# Antibody side chains at the surface of an Amphi-Trp domain

The target was the Amphi-Trp domain-containing protein from [Candida] subhashii.

Target sequence: MSQKESFELTIKADSSMGDVKELMENVLDLGGTIIEQTPEHNSLEIRLPRGKINDLDVSHVEHLQYVDDSKGETTTW

Starting antibody Fv, with heavy (HC) and light (LC) chains each numbered sequentially: VH: EVQLQESGPGLVKPSQSLSLTCTVTGYSISSGHFWNWLRQLPGNKLEWMGYILYDGFTIYNPSLKRRISITRDTSKNQFFLQLNSVTTEDTATYYCARDLSRKRGDTSYWGQGTSVTVSS VL: DIQMTQTTSSLSASLGDRVTISCRASQDVRNWLNWYQQKPDGTVKLLIYYASKLQSGVPSRFSGSGSGTDYSLTISNLDQDDIATYFCQQDYSNPYTFGGGTKLEIK

Computed backbone of the complex, before any changes:
Amino acid sequence: MSQKESFELTIKADSSMGDVKELMENVLDLGGTIIEQTPEHNSLEIRLPRGKINDLDVSHVEHLQYVDDSKGETTTW
Amino acid sequence: EVQLQESGPGLVKPSQSLSLTCTVTGYSISSGHFWNWLRQLPGNKLEWMGYILYDGFTIYNPSLKRRISITRDTSKNQFFLQLNSVTTEDTATYYCARDLSRKRGDTSYWGQGTSVTVSS
Amino acid sequence: DIQMTQTTSSLSASLGDRVTISCRASQDVRNWLNWYQQKPDGTVKLLIYYASKLQSGVPSRFSGSGSGTDYSLTISNLDQDDIATYFCQQDYSNPYTFGGGTKLEIK
Repeated sequence: MSQKESFELTIKADSSMGDVKELMENVLDLGGTIIEQTPEHNSLEIRLPRGKINDLDVSHVEHLQYVDDSKGETTTW
Repeated sequence: EVQLQESGPGLVKPSQSLSLTCTVTGYSISSGHFWNWLRQLPGNKLEWMGYILYDGFTIYNPSLKRRISITRDTSKNQFFLQLNSVTTEDTATYYCARDLSRKRGDTSYWGQGTSVTVSS
Repeated sequence: DIQMTQTTSSLSASLGDRVTISCRASQDVRNWLNWYQQKPDGTVKLLIYYASKLQSGVPSRFSGSGSGTDYSLTISNLDQDDIATYFCQQDYSNPYTFGGGTKLEIK
């Protein structure tokens, strides 16, 4: 039933832990999930219901890339 | 009213694992917020250990990352701390807590704390 | 890790007094600074978040101020119920870190 899309977010370098926490709350409140956080790359992998990326507050996001969740394939938007 | 209550053994032997349970009433741990474990070491040293988000994602204090696991059972509305390979330096009062949410306008709640001694 | 310093470990005051408890961070925490009250029985309550915002249900005689690396908690009209240890805590950077606490006693 639910269709979900995965994204890799690169977080702006000057973001606080509190800013990232509010971003994570925004993702979860849109019906999404947190997949992985990679501090070395200042990145956050998320999954959102189809179309909900347009409702995400990206004020602390430097770069956003769509990640294909199907097996063996990667798609860039 | 949201309440958090810690439970678990008060005495653990060195090199074993410490396991604690936080039982939450008045709010579903899968509905919102960040669910924390903290401890107060001797000398009033409060240390944040990590949290589990309401989707189950975890974030840990780097100093504990190799030894800590936070998990949950949403059917019982509980979340858990496991700290492996304990030493006497892990003797502390352990707290579970819910963070405030600025977006939700909700307050923070702490459990009453449970004393754990690591000793032969 | 960001170190949080409360140089005053213990403070004595009279009922009705105004007291100020200080907290210094080892680097700018950009107002991501909270104040907690720990009662003698171990009960912990959040008082102030984001440096100066009063948590719901906390009396307005508690106030927070500061910026950058220097922050303060002010308690006005001191009450017997205010006997506690007060901790500052930063949530700017992982890990969250706490000050060493300031124990307030009523003489």

All structures and binding outcomes here are computed predictions, untested by experiment.

## The loops around the target helix

Design 1 made three changes to the starting antibody: HC D55->E, LC R30->K and LC W32->R. HC D55 had touched target L28 and hydrogen-bonded to the I34 backbone. LC R30 had bonded to the backbone of target D14, while LC W32 had bonded to S16 and rested against S16 and G18.

Predicted binding was far weaker, and the starting antibody remained the running best. LC R32 gained a salt bridge to target D19, but all three hydrogen bonds disappeared. Backbone bonds demand precise geometry, which may explain why even charge-preserving changes failed to keep them.

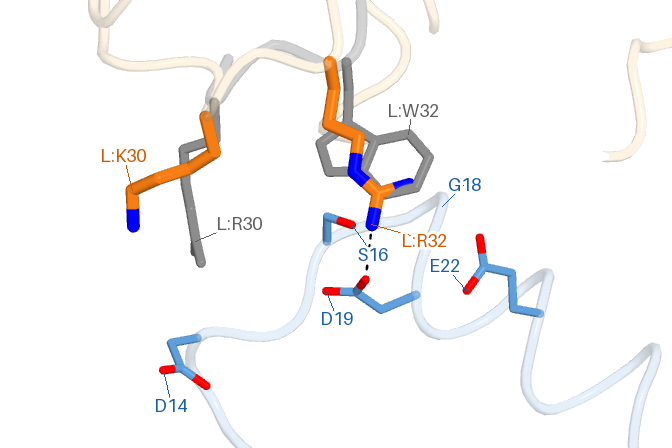
LC W32->R and R30->K near target D14, S16, G18, D19 and E22, with old side chains gray, new ones orange and target residues blue. Here and below, any dashes link polar atoms that lie close in one sampled model; the description keeps to bonds found in a majority of the models.

Design 2 combined HC S101->R with LC Y92->F. The serine had hydrogen-bonded to target E25, and the tyrosine had lain against S16 while its backbone bonded to that of M17.

The modelled interface deteriorated sharply, leaving no reliable binding arrangement. Arginine might seem a natural partner for glutamate, but it may have been too large for the serine's place. Its effect could not be separated from the loss of the tyrosine hydroxyl.

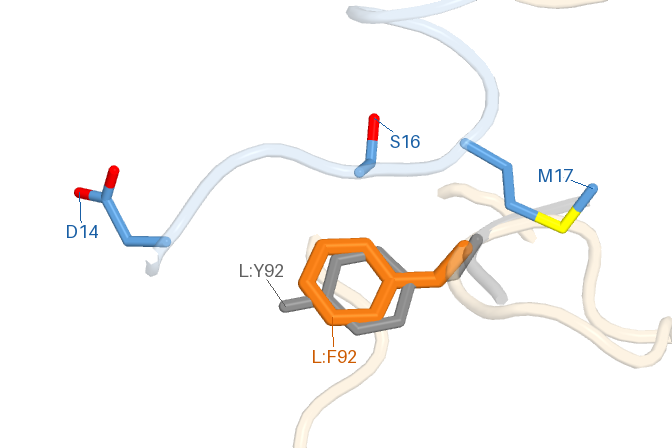
LC Y92->F beside target D14, S16 and M17.

Design 3 tested LC D91->E alone. This CDR-L3 aspartate had met the target through a backbone hydrogen bond with G18.

The change was predicted to strengthen binding, and this design became the running best. Glutamate kept the bond, fitted against target G18 and formed a salt bridge with K21. Its extra methylene probably brought the negative charge within reach of the lysine.

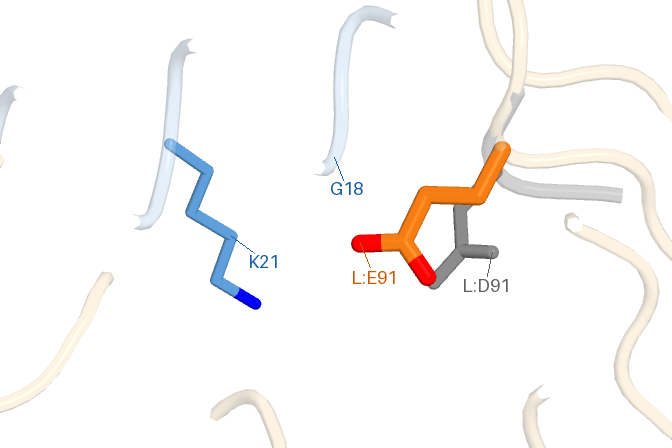
LC D91->E with target G18 and K21.

Design 4 introduced HC K103->R in CDR-H3. In the running best, the lysine had lain against target E25 and formed a salt bridge with D29.

Predicted binding was essentially unchanged, so lysine stayed. Arginine preserved both contacts and also reached target E22 and N26, but neighbouring HC R104 lost a salt bridge to E25. The gain and loss may have cancelled.

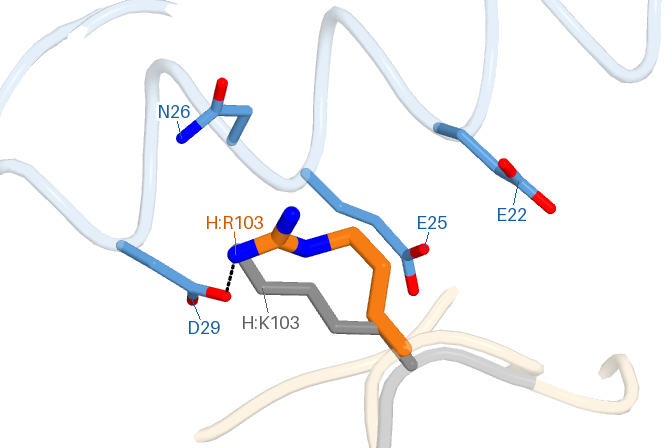
HC K103->R among target E22, E25, N26 and D29.

## CDR-H2, CDR-L3 and the target methionines

Design 5 brought together HC I59->L, LC N94->L and LC Y96->D. The isoleucine had touched target M24, and both LC residues had touched M17.

The modelled interaction got stronger, and all three changes entered the running best. HC L59 now lay against target Q37 and P39, LC L94 stayed on M17, and LC D96 just grazed K21. HC Y51 left target M17 to contact K21 and hydrogen-bond to Q37, while HC F57 added M24. Leucine plausibly suited the nonpolar methionine, and aspartate the nearby lysine, but no single change could be credited.

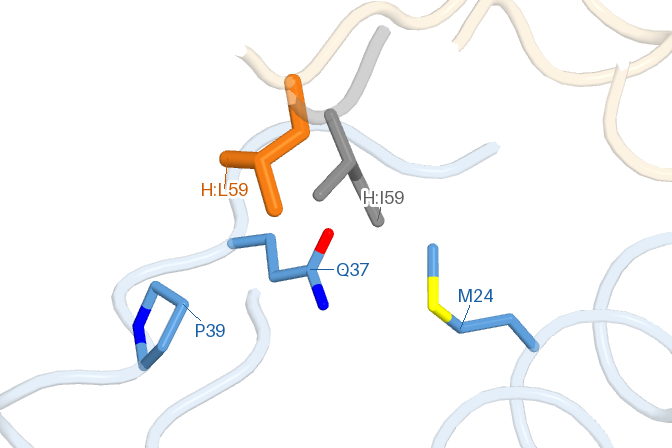
HC I59->L with target M24, Q37 and P39.

Design 6 shortened two tyrosines through HC Y54->S and LC Y92->A. HC Y54 had touched target L28 and hydrogen-bonded to D29 and the E25 backbone. LC Y92 had provided the S16 contact and the backbone bond to M17.

The design was predicted to bind about as tightly as the running best and was not adopted. HC S54 only brushed target L28, whereas LC A92 kept the backbone bond, which needs no ring. New contacts may have compensated: HC D55 reached target T33, and LC D96 formed a salt bridge with K21.

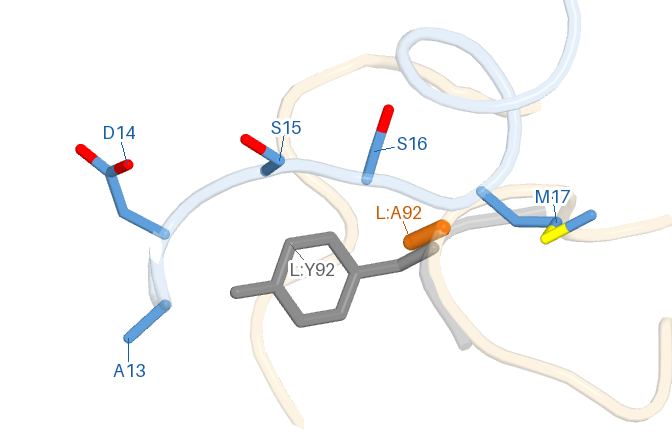
LC Y92->A alongside target A13 through M17.

## The heavy-chain loops and their neighbours

Design 7 made the single change HC H33->F, at a CDR-H1 position with no persistent target contact.

The modelled interface held steady, and histidine was retained. Phenylalanine found no lasting partner either, so its greater hydrophobicity apparently had nothing to act on.

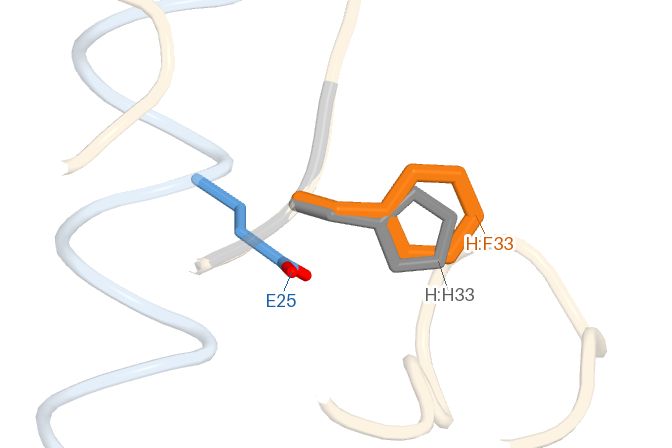
HC H33->F near target E25.

Design 8 tried HC L100->V in CDR-H3, where the leucine had also lacked a steady contact.

Predicted binding stayed about level, leaving the running best in place. Valine likewise remained clear of the target. Nearby, HC R102 and K103 gained hydrogen bonds to the target's G18 backbone and N26, respectively, while LC E91 lost its salt bridge to K21. These indirect shifts seemed to balance.

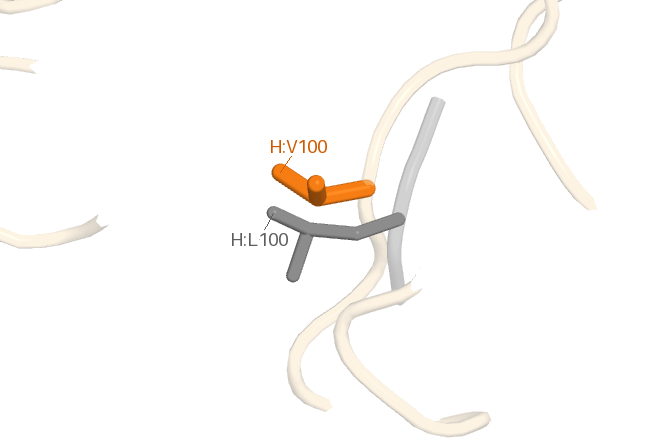
HC L100->V, with no target residue close enough to be drawn.

Design 9 combined HC F34->L, HC L59->I and LC S93->N. The phenylalanine had spanned target K21, M24 and E25, the leucine had touched Q37 and P39, and the serine had scarcely reached M17.

The modelled interaction was neither clearly stronger nor weaker, and none of the changes was kept. HC L34 held target K21 and E25 but lost M24, which HC I59 picked up. LC N93 remained marginal. A smaller hydrophobic residue thus seemed tolerable at HC 34, at least in this combination.

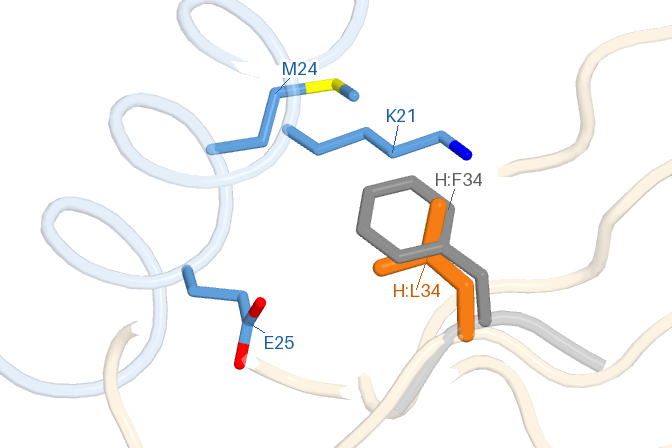
HC F34->L against target K21, M24 and E25.

Design 10 replaced two aromatic rings through HC F34->D and HC F57->I. The first had covered target K21, M24 and E25, and the second had touched M24 and the strand residues I34, E36 and Q37.

Binding was predicted to weaken greatly, and the antibody had no dependable placement. Aspartate would put a negative charge beside target M24 and E25, while isoleucine would cover less of the strand. Either could have been responsible.

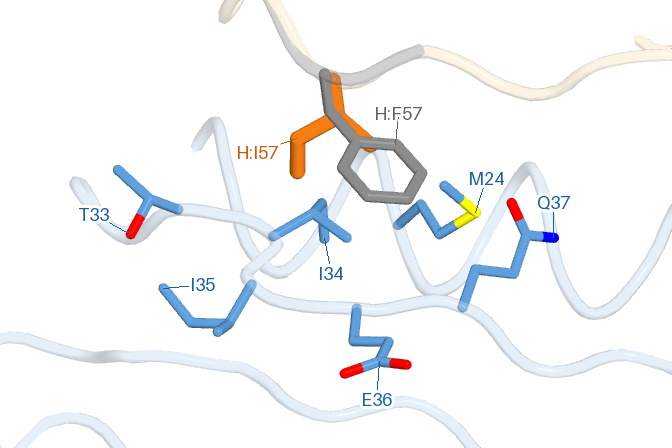
HC F57->I overlaid on the earlier pose, with target M24 and T33 through Q37.

## The charged contacts and CDR-H2

Design 11 carried HC K103->L, LC R30->H and LC E91->Y. The original residues had formed salt bridges with target D29, D14 and K21, respectively. The LC pair had also bonded to the target backbone at D14 and G18.

Predicted binding was much weaker, with no trustworthy model of the complex. The replacements were all largely uncharged, so the likely cost was the removal of three charge pairs at once.

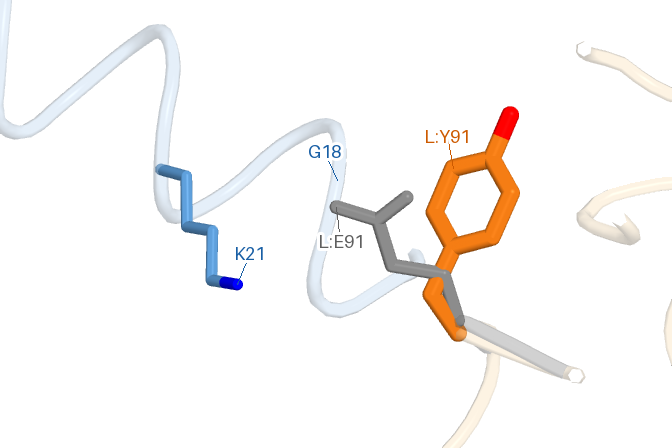
LC E91->Y overlaid on the earlier pose, with target G18 and K21.

Design 12 altered CDR-H2 with HC Y51->R, L53->I and Y54->A. HC Y51 had touched target K21 and bonded to Q37, HC L53 had covered M24 and L28, and HC Y54 had contacted E25, L28 and D29.

The modelled interface deteriorated severely. HC R51 placed a positive charge near target K21, HC I53 lost M24, and HC A54 hardly reached L28. Since design 6 had tolerated a small residue at HC 54, repulsion and poorer hydrophobic packing were the likelier causes.

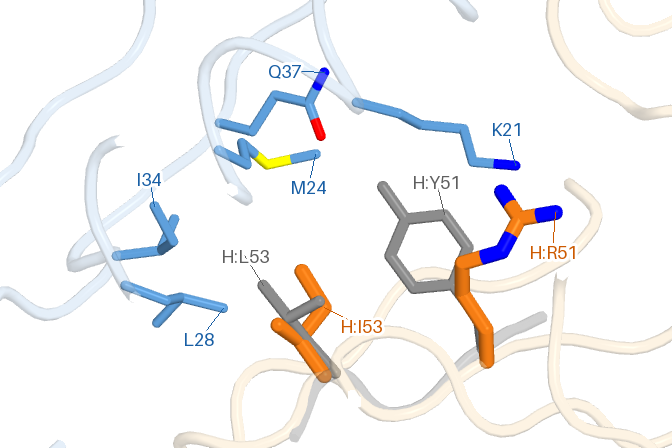
HC L53->I and Y51->R with target K21, M24, L28, I34 and Q37.

Design 13 paired HC D99->L with LC R30->N. The aspartate had formed a salt bridge with target K21, and the arginine had engaged D14 through both a salt bridge and a backbone bond.

This design was predicted to bind more weakly. Neither replacement held a steady contact, and LC E91 also lost its bridge to target K21. As in design 11, giving up complementary charges appeared costly.

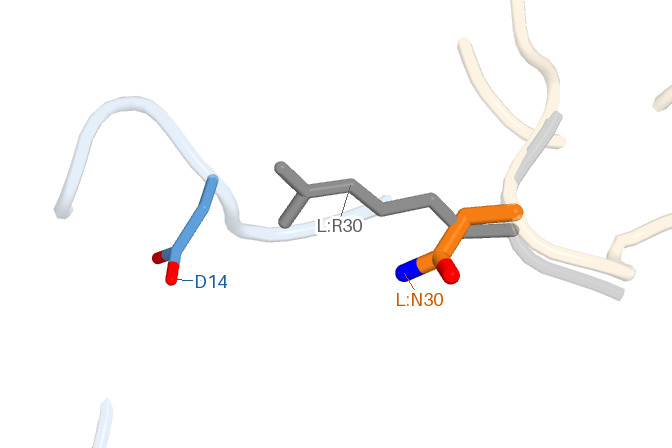
LC R30->N near target D14.

Design 14 introduced HC L53->W and HC L59->Q. These leucines had rested on target M24 and L28, and on Q37 and P39, respectively.

The modelled interaction got far weaker, and no convincing arrangement emerged. Tryptophan may have been too bulky against the helix, although the polar glutamine could also have contributed.

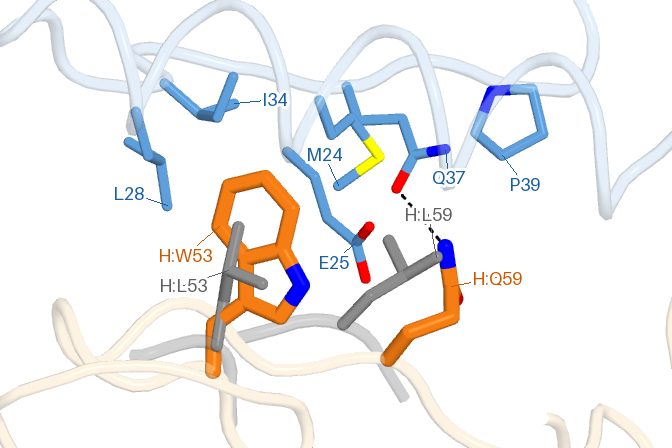
HC L53->W and L59->Q with target M24, E25, L28, I34, Q37 and P39.

## The edges of the site

Design 15 comprised HC L59->S, HC S108->G and LC Y92->N. The leucine had touched target Q37 and P39, the serine had made no steady contact, and the tyrosine had met S16 and M17.

The changes were predicted to weaken binding. HC S59 hydrogen-bonded to target Q37, HC G108 stayed out of contact, and LC N92 kept only the M17 backbone bond. HC Y51 also slipped off target K21. Because design 6 had tolerated losing the LC 92 ring, reduced nonpolar packing at HC 59 was a plausible cause, though it was not isolated.

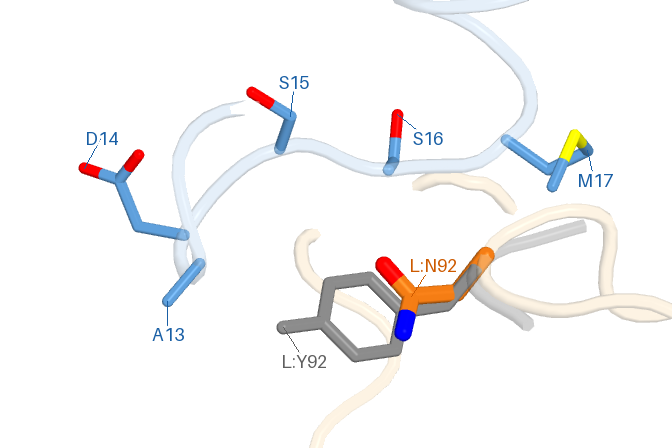
LC Y92->N alongside target A13 through M17.

Design 16 combined HC Y54->S with HC K103->R. The tyrosine had contacted target E25, L28 and D29, and the lysine had shared E25 and D29 with it.

Predicted binding was stronger, making this the running best. HC R103 kept the lysine's contacts and added target N26, while HC S54 merely grazed L28. As in design 6, HC D55 reached target T33 and LC D96 bridged to K21. Each change had appeared in an earlier design without benefit, so the gain probably depended on context, perhaps because serine left arginine more room.

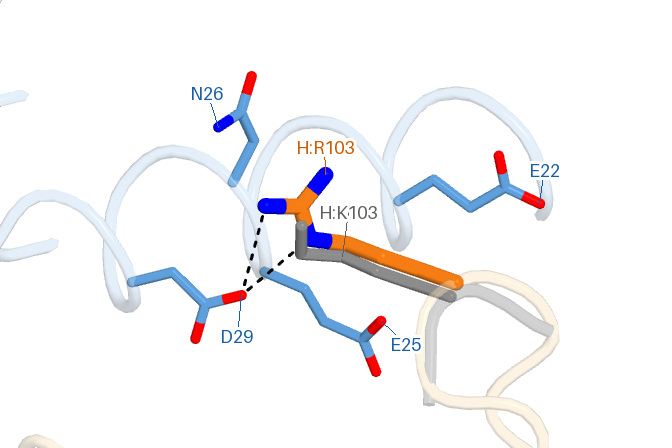
HC K103->R with target E22, E25, N26 and D29.

## The assembled interface

Design 16 was the best overall, with a confidently modelled interface and far stronger predicted binding than the starting antibody. It carried HC Y54->S, I59->L and K103->R, together with LC D91->E, N94->L and Y96->D.

Final sequence: VH: EVQLQESGPGLVKPSQSLSLTCTVTGYSISSGHFWNWLRQLPGNKLEWMGYILSDGFTLYNPSLKRRISITRDTSKNQFFLQLNSVTTEDTATYYCARDLSRRRGDTSYWGQGTSVTVSS VL: DIQMTQTTSSLSASLGDRVTISCRASQDVRNWLNWYQQKPDGTVKLLIYYASKLQSGVPSRFSGSGSGTDYSLTISNLDQDDIATYFCQQEYSLPDTFGGGTKLEIK

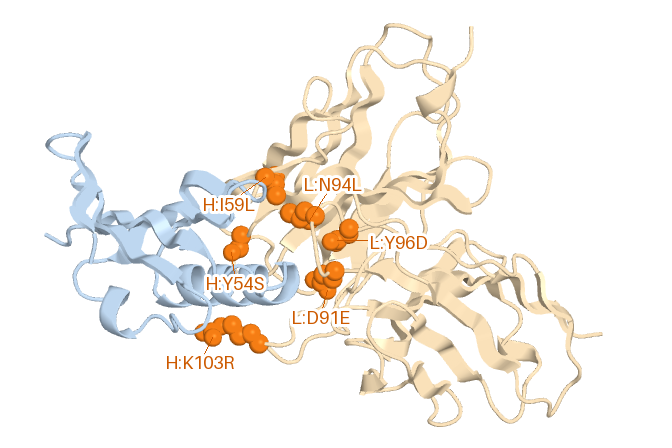
The final complex, with the target pale blue, the antibody pale orange and changed side chains as orange spheres.

The predictions favored matching charges along the target helix. Target K21 was served by acidic HC D99, LC E91 and LC D96, with the longer glutamate at LC 91 the only gain traced to a single change. Target E22 and D29 paired with HC R102, R103 and R104, and E25 with the small, polar HC S101.

They also favored well-fitted nonpolar side chains: HC F34, L53 and F57 around target M24, L28 and the adjoining strand, HC L59 at Q37, and LC L94 at M17. HC Y51 and D55 and LC R30 and W32 supplied hydrogen bonds worth preserving. HC 54 and LC 92 could do without rings, and the changes tried at HC 33 and 100 offered nothing.

The features to avoid, inferred from designs with several changes, were positive charge beside target K21, lost salt bridges, extra bulk at HC 53 or 101, and charged or polar replacements at HC 34 and 59.